The surface this nanobody covers is made mostly of β-strands, with loops at its margins. Lysines and arginines give it a positive character, and between them lie tyrosines, an isoleucine, a phenylalanine and a proline. It belongs to a WYL domain-containing protein from Bacillaceae.

Target sequence: MVKQLEKARKEKRPIEIIYVKKDNAVSQRTILVYGVTDTYIKAYCLKKKQPRIFKLDSILAASFVKKTYPLYA

Starting nanobody: QVQLVESGGGLVQAGGSLRLSCAASGRIDDNFIVGWFRQAPGKEREFVAAILRFDGETYYADSVKGRFTISRDNAKNTVYLQMNSLKPEDTAVYYCAAAEVDDSNPYSERWYDYWGQGTQVTVSS

A model of the two together, with the target as the first chain:
Amino acid sequence: MVKQLEKARKEKRPIEIIYVKKDNAVSQRTILVYGVTDTYIKAYCLKKKQPRIFKLDSILAASFVKKTYPLYA
Amino acid sequence: QVQLVESGGGLVQAGGSLRLSCAASGRIDDNFIVGWFRQAPGKEREFVAAILRFDGETYYADSVKGRFTISRDNAKNTVYLQMNSLKPEDTAVYYCAAAEVDDSNPYSERWYDYWGQGTQVTVSS
């Protein structure tokens, strides 16, 4: 997973993640990754253009987005 | 569970400097983000600056970039806001805020769970 997130960061490609919060709430997010650390993923929410910081260990899955989400520049 | 106490506010002339401190008590670890917000009379509370305790990454409002510096001393559970080149429009109550990072937006007050009582900063012309 870390390799996919770092690739998404380097290529400036949207990536879709499944994220689990502390209260066990599960969500699907489309994000633009701008930072990858050993603990956190630093990203922008694509729809709201707001920065978000995610715990790496709380990301259940990641997959690249094809043709359904145009890049926002 | 976490208590925040601000200090260092006061009256200062325009062009002057102040350093605010936010001392945390309770369990605050490297997974926390700590930020400063301010509220001028009759205005909404606005973001000023924030710092990740883990790696020290910082976030600033555009209005304070280059003038304010946020820093941390994790051993003392304290975050500092160095305010230089102060202007009358910086006059406000400054609040320290903190949250554990978990799908967090550093710029938005709604993502912060713990708040101090505030410290007054007054900048005279």
């Amino acid at each position: 997973m870390v390799k996919q997130l770092e690739k998404a960061r380097k290529e400036k490609r949207p990536i879709e993640i499944i994220y689990v919060k502390k209260d066990n709430a599960v969500s699907q997010r489309t994000i633009l990754v701008y930072g990858v650390t050993d603990t956190y993923i630093k990203a922008y929410c694509l729809k709201k253009k707001q920065p978000r910081i995610f715990k790496l260990d709380s990301i259940l899955a990641a997959s690249f987005v094809k043709k359904t989400y145009p890049l926002y520049a | 569970q976490v208590q925040l106490v601000e200090s260092g506010g006061g009256l200062v002339q325009a062009g002057g400097s102040l350093r605010l401190s936010c001392a945390a008590s309770g369990r605050i670890d490297d997974n926390f983000i700590v930020g400063w917000f301010r509220q001028a009379p009759g205005k909404e509370r606005e973001f000023v600056a924030a710092i990740l305790r883990f790696d020290g990454e910082t976030y600033y409002a555009d209005s304070v970039k280059g003038r304010f510096t946020i820093s941390r001393d994790n051993a003392k559970n304290t975050v500092y806001l160095q305010m230089n080149s102060l202007k009358p429009e910086d006059t406000a109550v400054y609040y320290c805020a903190a949250a554990e990072v978990d799908d967090s937006n550093p710029y938005s007050e709604r993502w912060y769970d713990y708040w101090g009582q505030g410290t007054q900063v007054t900048v005279s012309s």

Every structure and binding outcome here is a computational prediction, with no experimental measurement behind it. Residues are numbered sequentially along each chain, without an antibody scheme.

At the start, the binder's CDR3 pairs its backbone with target Ile53, while CDR1 and CDR2 approach target Tyr40 and Lys42. Mutations always refer to the binder, and each variant is compared with the parent sequence, the best design up to that point.

## Variant 1: S104V

S104V is predicted to benefit binding relative to the parent sequence. Ser104, in CDR3, shares a backbone hydrogen bond with target Ile53. Valine keeps that bond and also rests against the isoleucine. A β-branched, nonpolar residue suits an extended backbone and a hydrophobic neighbour, which plausibly explains the gain. The mutation is carried forward.

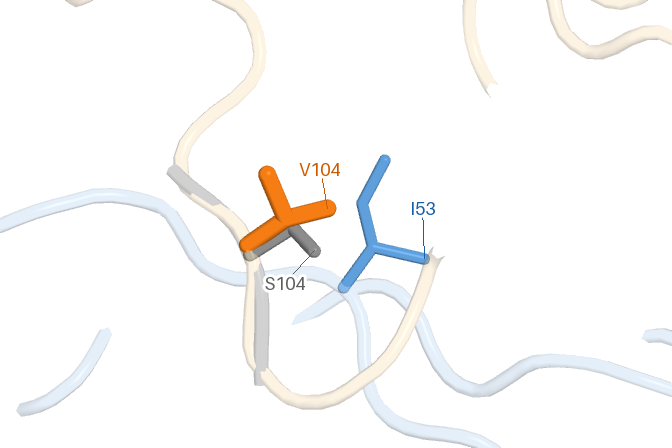
S104V beside target Ile53, with the old side chain in gray, the new one in orange and the target in blue. These views use one predicted model apiece and draw its polar contacts as dashes; the text goes by what most predictions agree on, which may be fewer bonds.

## Variant 2: D103T

According to the model, D103T greatly diminishes binding. Asp103, in CDR3, forms salt bridges with target Arg29 and Arg52, lies against target Tyr19 and Phe54, and bonds to the backbone of target Ile53. With threonine, the binder cannot be placed reliably, so there are no new contacts to read. Lost charge and an ill-fitting branched side chain are both candidate causes. Asp103 stays.

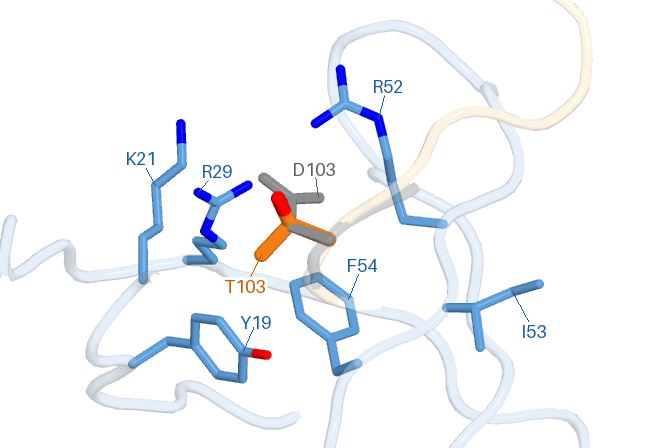
D103T among target Tyr19, Arg29, Arg52, Ile53 and Phe54.

## Variant 3: N31R/N105H

With N31R/N105H in place, the target is predicted to be engaged about as well as by the parent sequence. In CDR1, Asn31 hydrogen-bonds to target Tyr40, which arginine only grazes. In CDR3, His105 keeps the asparagine's contact with target Pro51 and adds Gln50. A loss and a gain may cancel, or neither may matter much. The pair is not kept.

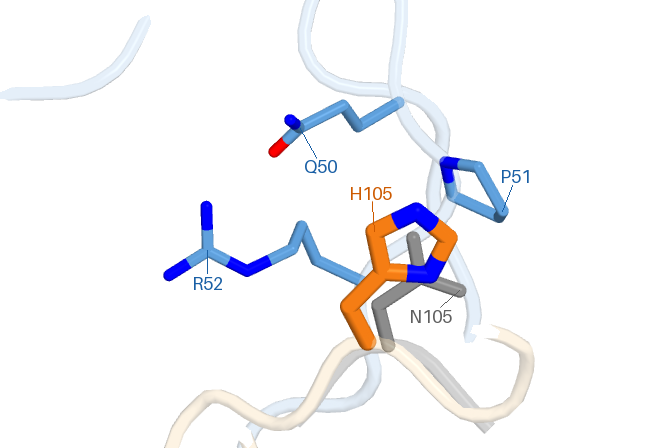
N105H beside target Gln50, Pro51 and Arg52.

## Variant 4: I33V/L52F

Next comes I33V/L52F, which gives a looser predicted binder than the parent sequence. Position 33, in CDR1, makes no lasting contact with the target as either residue. Position 52, in CDR2, meets target Ile53 before and after, but binder Tyr59 loses its own contact there. The larger ring may crowd this site, although an internal effect of Val33 cannot be excluded. Both mutations are dropped.

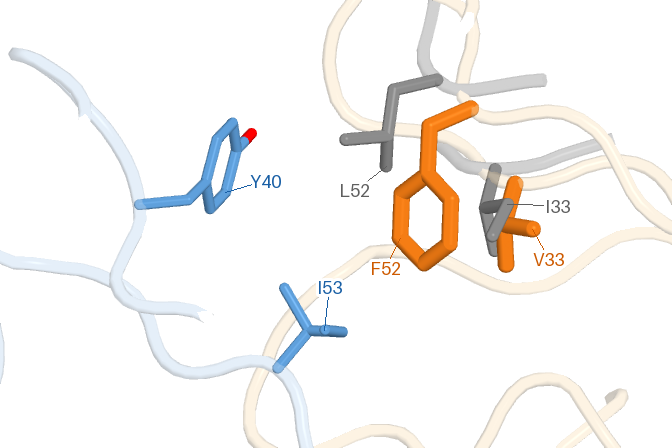
L52F and I33V with target Tyr40 and Ile53.

## Variant 5: V101T

One would expect the V101T variant to bind more weakly than the parent sequence. Val101, in CDR3, nestles against target Tyr40 and Ile53, whereas threonine merely brushes target Ile53, Phe54 and Lys55. The two side chains have nearly the same shape, with a hydroxyl replacing a methyl, so this site appears to prefer a nonpolar group. Valine remains.

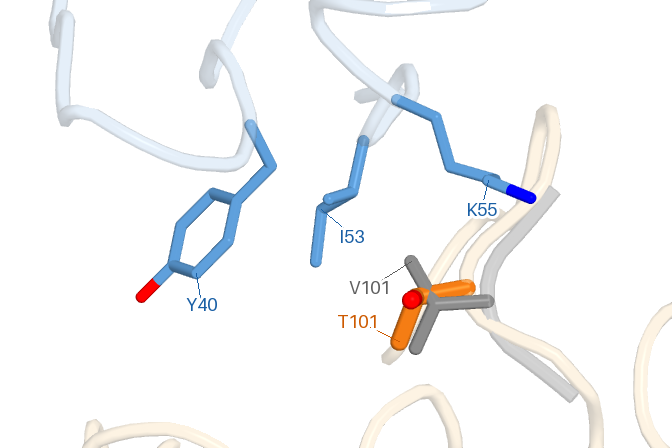
V101T near target Tyr40, Ile53 and Lys55.

## Variant 6: W111F

Relative to the parent sequence, W111F is predicted to help binding. Tryptophan and phenylalanine at this CDR3 position both lean on target Arg52, so the contacts do not explain the difference. Perhaps the loop accommodates the smaller ring more easily. Phe111 joins Val104 in the parent sequence.

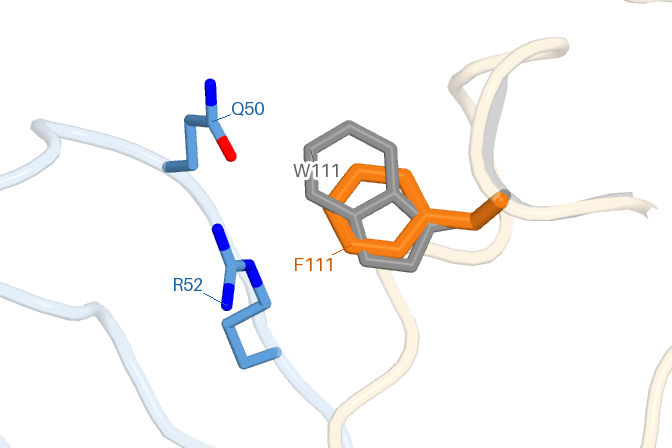
W111F beside target Gln50 and Arg52.

## Variant 7: F111H

The model suggests that F111H has little effect on binding. Histidine lies against target Arg52 just as phenylalanine does. Since a more polar ring serves about equally, strong hydrophobicity seems unnecessary here. The parent sequence keeps Phe111.

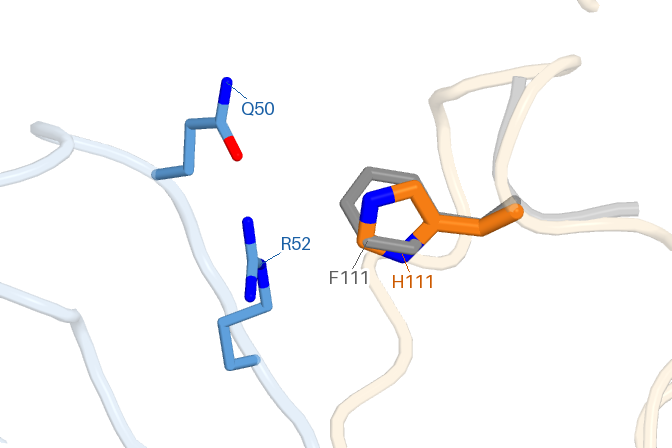
F111H beside target Gln50 and Arg52.

## Variant 8: E57L

With E57L, the modelled binder holds the target about as well as the parent sequence does. Glu57, in CDR2, scarcely reaches target Lys42 in the parent, while leucine settles against it. Elsewhere, binder Val104 gains contact with target Ile53, and binder Asp103 loses contact with target Tyr19. A lysine's hydrocarbon stem can accept a nonpolar partner, but no net benefit appears, and Glu57 stays.

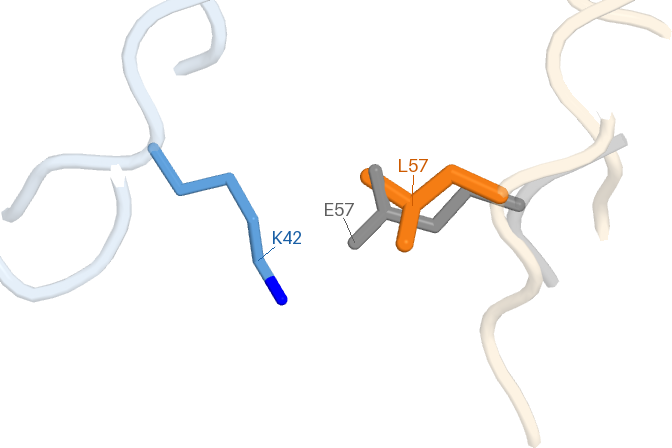
E57L next to target Lys42.

## Variant 9: N31S/N105M

The N31S/N105M variant is computed to be a tighter binder than the parent sequence. Ser31 gives up the hydrogen bond to target Tyr40. Where Asn105 touches target Pro51, methionine stretches along target Lys48, Gln50 and Arg52. Binder Tyr59 and Val104 gain contacts with target Pro51 and Ile53 respectively, and binder Asp103 gains a backbone hydrogen bond to target Tyr19.

Flexible methionine is well suited to covering the stems of long polar side chains, though this pair alone cannot assign the credit. Both mutations are carried forward.

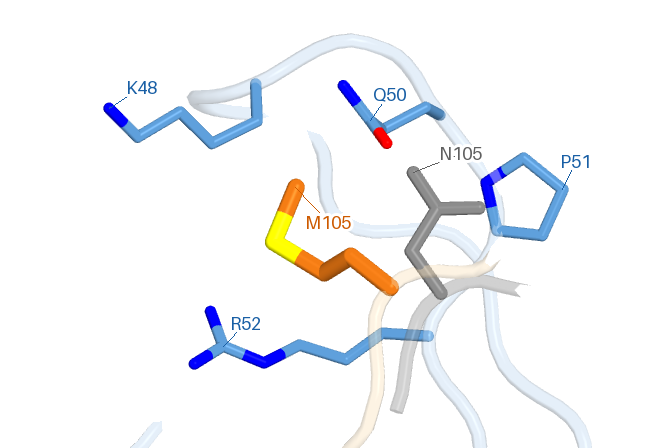
N105M among target Lys48, Gln50, Pro51 and Arg52.

## Variant 10: V101I/F111D

The V101I/F111D variant is expected to bind more tightly than the parent sequence. Ile101 meets target Tyr40 and Ile53, as valine does, with an extra carbon. Phe111 only skims target Arg52 in this parent, and Asp111 has no stable partner. Binder Asp103 gains contact with target Arg29 but loses its backbone bond to Tyr19, and binder Ser108 loses a hydrogen bond to target Gln50. Binder Arg110 is no longer near the like-charged target Lys48.

Fuller hydrophobic packing and a better charge match may both contribute. Both mutations enter the parent sequence.

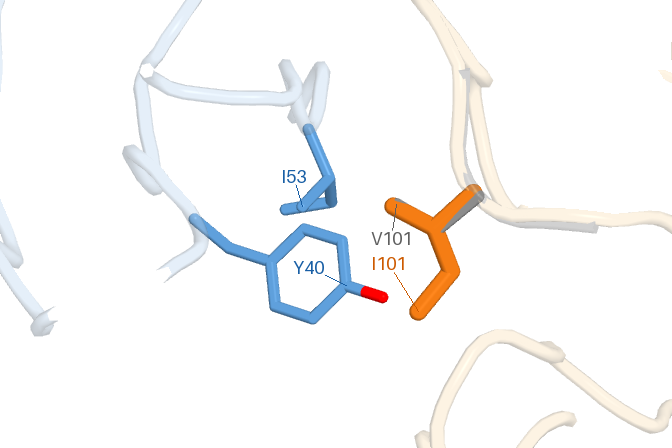
V101I against target Tyr40 and Ile53.

## Variant 11: F54S/M105N

F54S/M105N is predicted to be strongly detrimental to binding. The binder's Phe54, in CDR2, covers target Thr37, Tyr40 and Lys42, while serine hardly reaches Tyr40. Asn105 replaces methionine's packing with glancing contacts along target Gln50 to Arg52. Binder Val104 and Asp103 also lose packing, and new polar bonds to target Arg52 do not compensate. Shrinking two nonpolar contacts at once probably accounts for the drop. Neither mutation is kept.

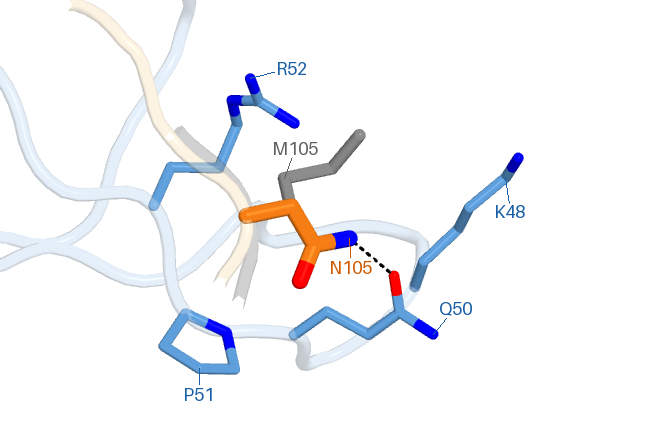
M105N with target Lys48, Gln50, Pro51 and Arg52.

## Variant 12: D55S/Y107Q

By the model's account, D55S/Y107Q sharply reduces binding. In CDR2, Asp55 forms a salt bridge with target Lys42, whereas serine only brushes target Tyr40. In CDR3, Tyr107 lies over target Gln50 and Pro51, and glutamine finds no lasting contact. Binder Glu57 and Tyr59 also lose their hydrogen bonds to target Tyr34, although some contacts form elsewhere. The missing charge, the missing ring or both could be responsible. The parent sequence stands.

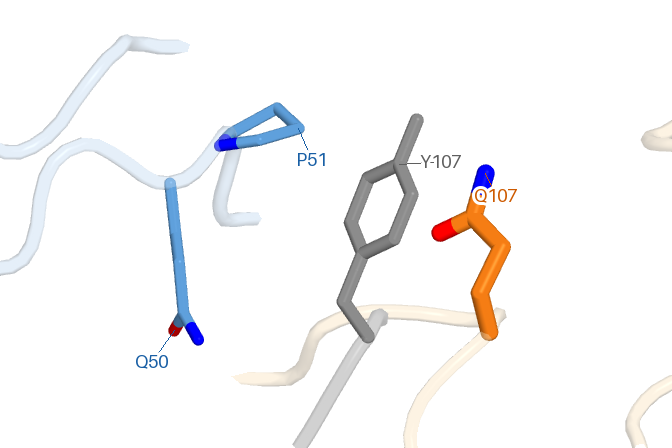
Y107Q near target Gln50 and Pro51.

## Variant 13: M105N

With M105N alone, the target is predicted to be engaged less well than by the parent sequence. Asparagine hydrogen-bonds to target Gln50 but gives up methionine's spread across target Lys48, Gln50 and Arg52. Binder Glu57 and Tyr59 lose contacts too, while binder Asp103 and Asp111 gain polar bonds to target Arg52.

This variant isolates the value of Met105, which stays. The loss is smaller than with F54S/M105N, implying that binder Phe54 contributes as well.

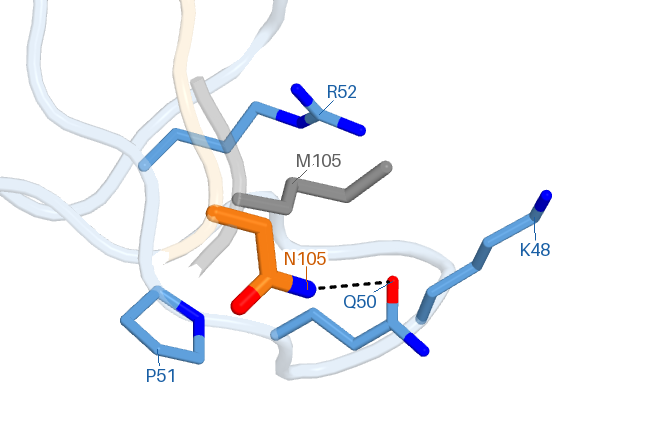
M105N among target Lys48, Gln50, Pro51 and Arg52.

## Variant 14: D55E

Here the mutation is D55E, and the result is a looser predicted binder. Glutamate preserves the salt bridge with target Lys42 and adds packing against it. Binder Leu52 and Glu57 gain contacts, while binder Asp103 loses its packing against target Arg29. These changes do not clearly explain the outcome, though a longer, more flexible side chain may cost more to hold in position. Asp55 is retained.

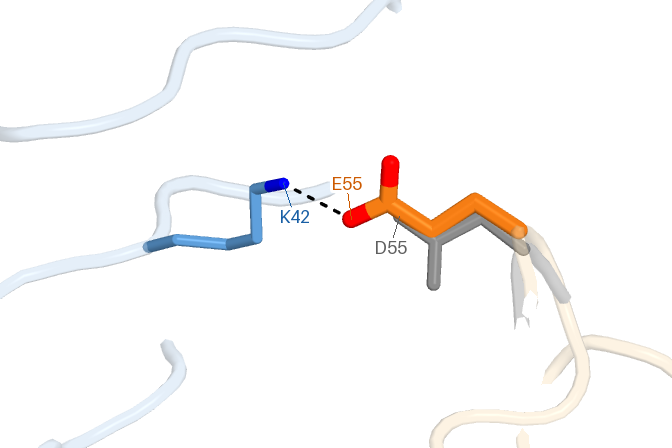
D55E next to target Lys42.

## Variant 15: D30L/F54V

One would expect D30L/F54V to bind far more weakly than the parent sequence. Position 30, in CDR1, only grazes target Tyr40 as either residue. Val54 still meets Tyr40 but lacks phenylalanine's reach to target Thr37 and Lys42. In CDR3, Pro106 gains contact with target Ile53 and Asp103 loses target Lys21. The missing ring is a likely cause, consistent with F54S/M105N, but removing a negative charge at 30 may also matter. Both mutations are discarded.

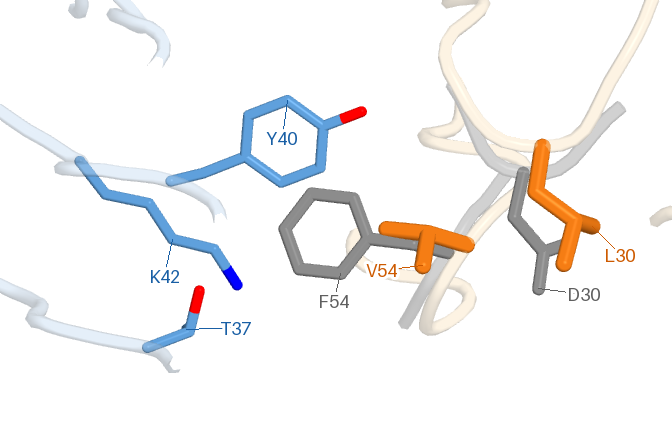
F54V and D30L with target Thr37, Tyr40 and Lys42.

## Variant 16: D102K

Relative to the parent sequence, D102K is predicted to harm binding. Asp102, in CDR3, hydrogen-bonds to target Tyr19 and the backbone of Lys22, and rests against target Tyr19 and Lys21. Lysine instead runs along target Val20, Lys21, Lys22 and Ser58, and makes a backbone bond with target Lys55. The salt bridge from binder Glu100 to target Lys22 disappears. A lysine side chain cannot accept aspartate's hydrogen bonds, and its charge probably suits these basic neighbours poorly. Asp102 stays.

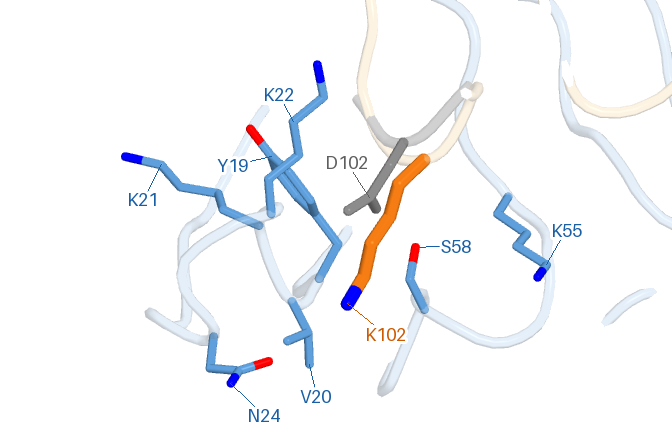
D102K among target Tyr19, Val20, Lys21, Lys22, Lys55 and Ser58.

## Variant 17: D103G

The model indicates that D103G leaves binding about unchanged. Glycine loses the salt bridges to target Arg29 and Arg52 and all the side-chain packing. It keeps the backbone pairing with target Ile53 and adds a backbone hydrogen bond to target Arg52, while binder Leu52 gains contact with Ile53.

Lost charge alone is therefore a poor explanation for D103T. Threonine's branching more plausibly disturbs the local fit, although the two variants have different parents. The parent sequence keeps Asp103.

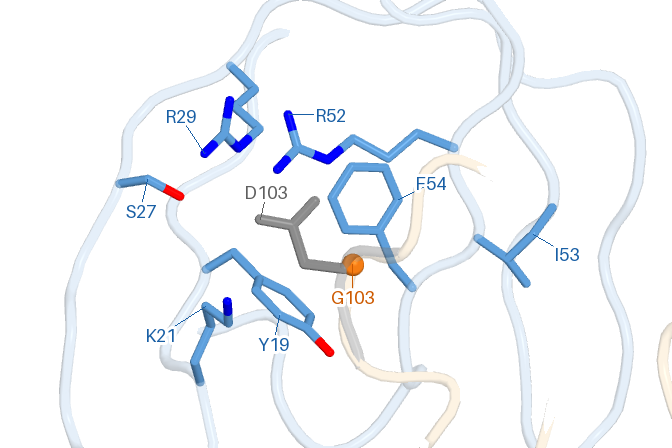
D103G among target Tyr19, Lys21, Arg29, Arg52, Ile53 and Phe54.

## Variant 18: L52F/D102Y

With L52F/D102Y in place, predicted binding is far poorer than that of the parent sequence. Leu52 lightly touches target Lys42 and Ile53, whereas phenylalanine presses on both and on Tyr40. Tyr102 lies against target Lys21, Lys22, Lys55 and Ser58 and bonds to the Lys55 backbone, but aspartate's hydrogen bonds are gone. Binder Glu100 loses its salt bridge, and binder Asp103 some packing. The bulky rings may displace better interactions, though their shares cannot be separated. Neither is kept.

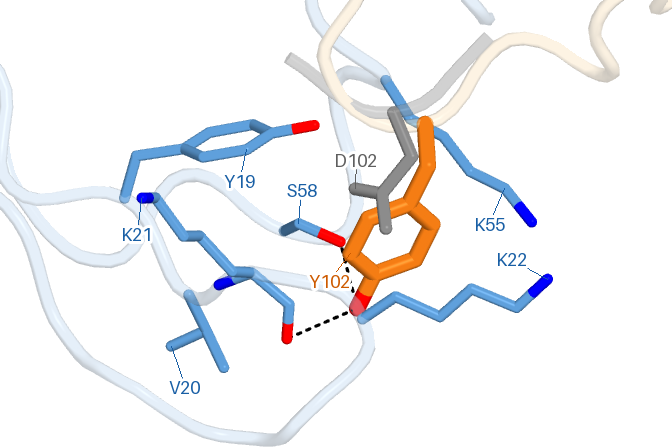
D102Y among target Tyr19, Val20, Lys21, Lys22, Lys55 and Ser58.

## Variant 19: L52I

L52I yields a binder computed to be looser than the parent sequence. Isoleucine sits against target Ile53 more fully than leucine does, and binder Tyr59 joins it, but binder Val104 loses its packing there. These side chains may compete for the same small surface. Leu52 stays.

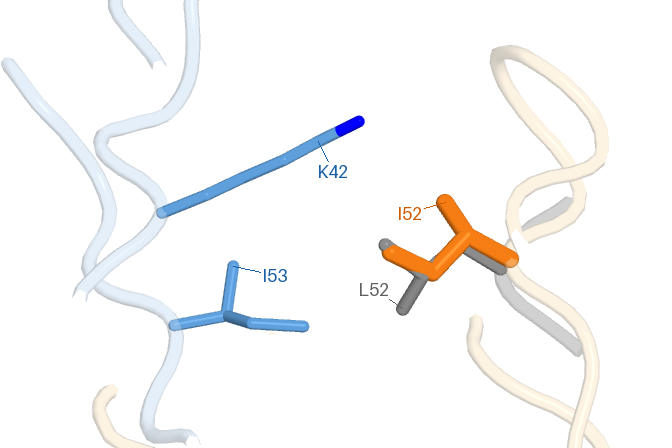
L52I beside target Lys42 and Ile53.

## The resulting design and the target's preferences

The best design is variant 10, which differs from the start by N31S/V101I/S104V/N105M/W111D. It is predicted to bind far better than the starting nanobody, and its interface is modelled with confidence.

Final sequence: QVQLVESGGGLVQAGGSLRLSCAASGRIDDSFIVGWFRQAPGKEREFVAAILRFDGETYYADSVKGRFTISRDNAKNTVYLQMNSLKPEDTAVYYCAAAEIDDVMPYSERDYDYWGQGTQVTVSS

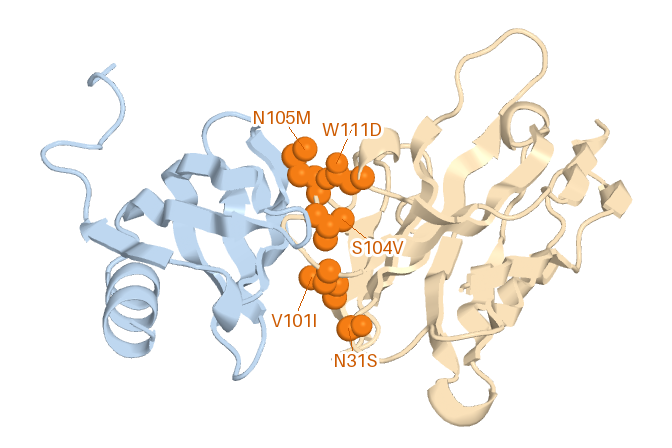
The whole final complex, with the target in pale blue, the binder in pale orange and the side chains that differ from the start as orange spheres.

The predictions favor a CDR3 whose backbone pairs with target Ile53 through positions 103 and 104, flanked by nonpolar side chains: isoleucine or valine at 101 against target Tyr40 and Ile53, valine at 104, and methionine at 105 across target Lys48, Gln50 and Arg52. They favor aspartate at 102, which with binder Glu100 serves the target's Tyr19 to Lys22 stretch. Position 103 accepts aspartate or glycine, and 111 does better with something smaller than tryptophan.

In CDR2, they favor leucine at 52, phenylalanine at 54 over target Tyr40, and a short acid at 55 facing target Lys42. The case for binder Phe54, like that for binder Tyr107 over target Pro51, rests on paired mutations.

The changes to avoid, on these predictions, are threonine at 101 or 103, a positive or bulky residue at 102, asparagine at 105, glutamate at 55, added bulk or β-branching at 52, and removal of the rings at 54 and 107.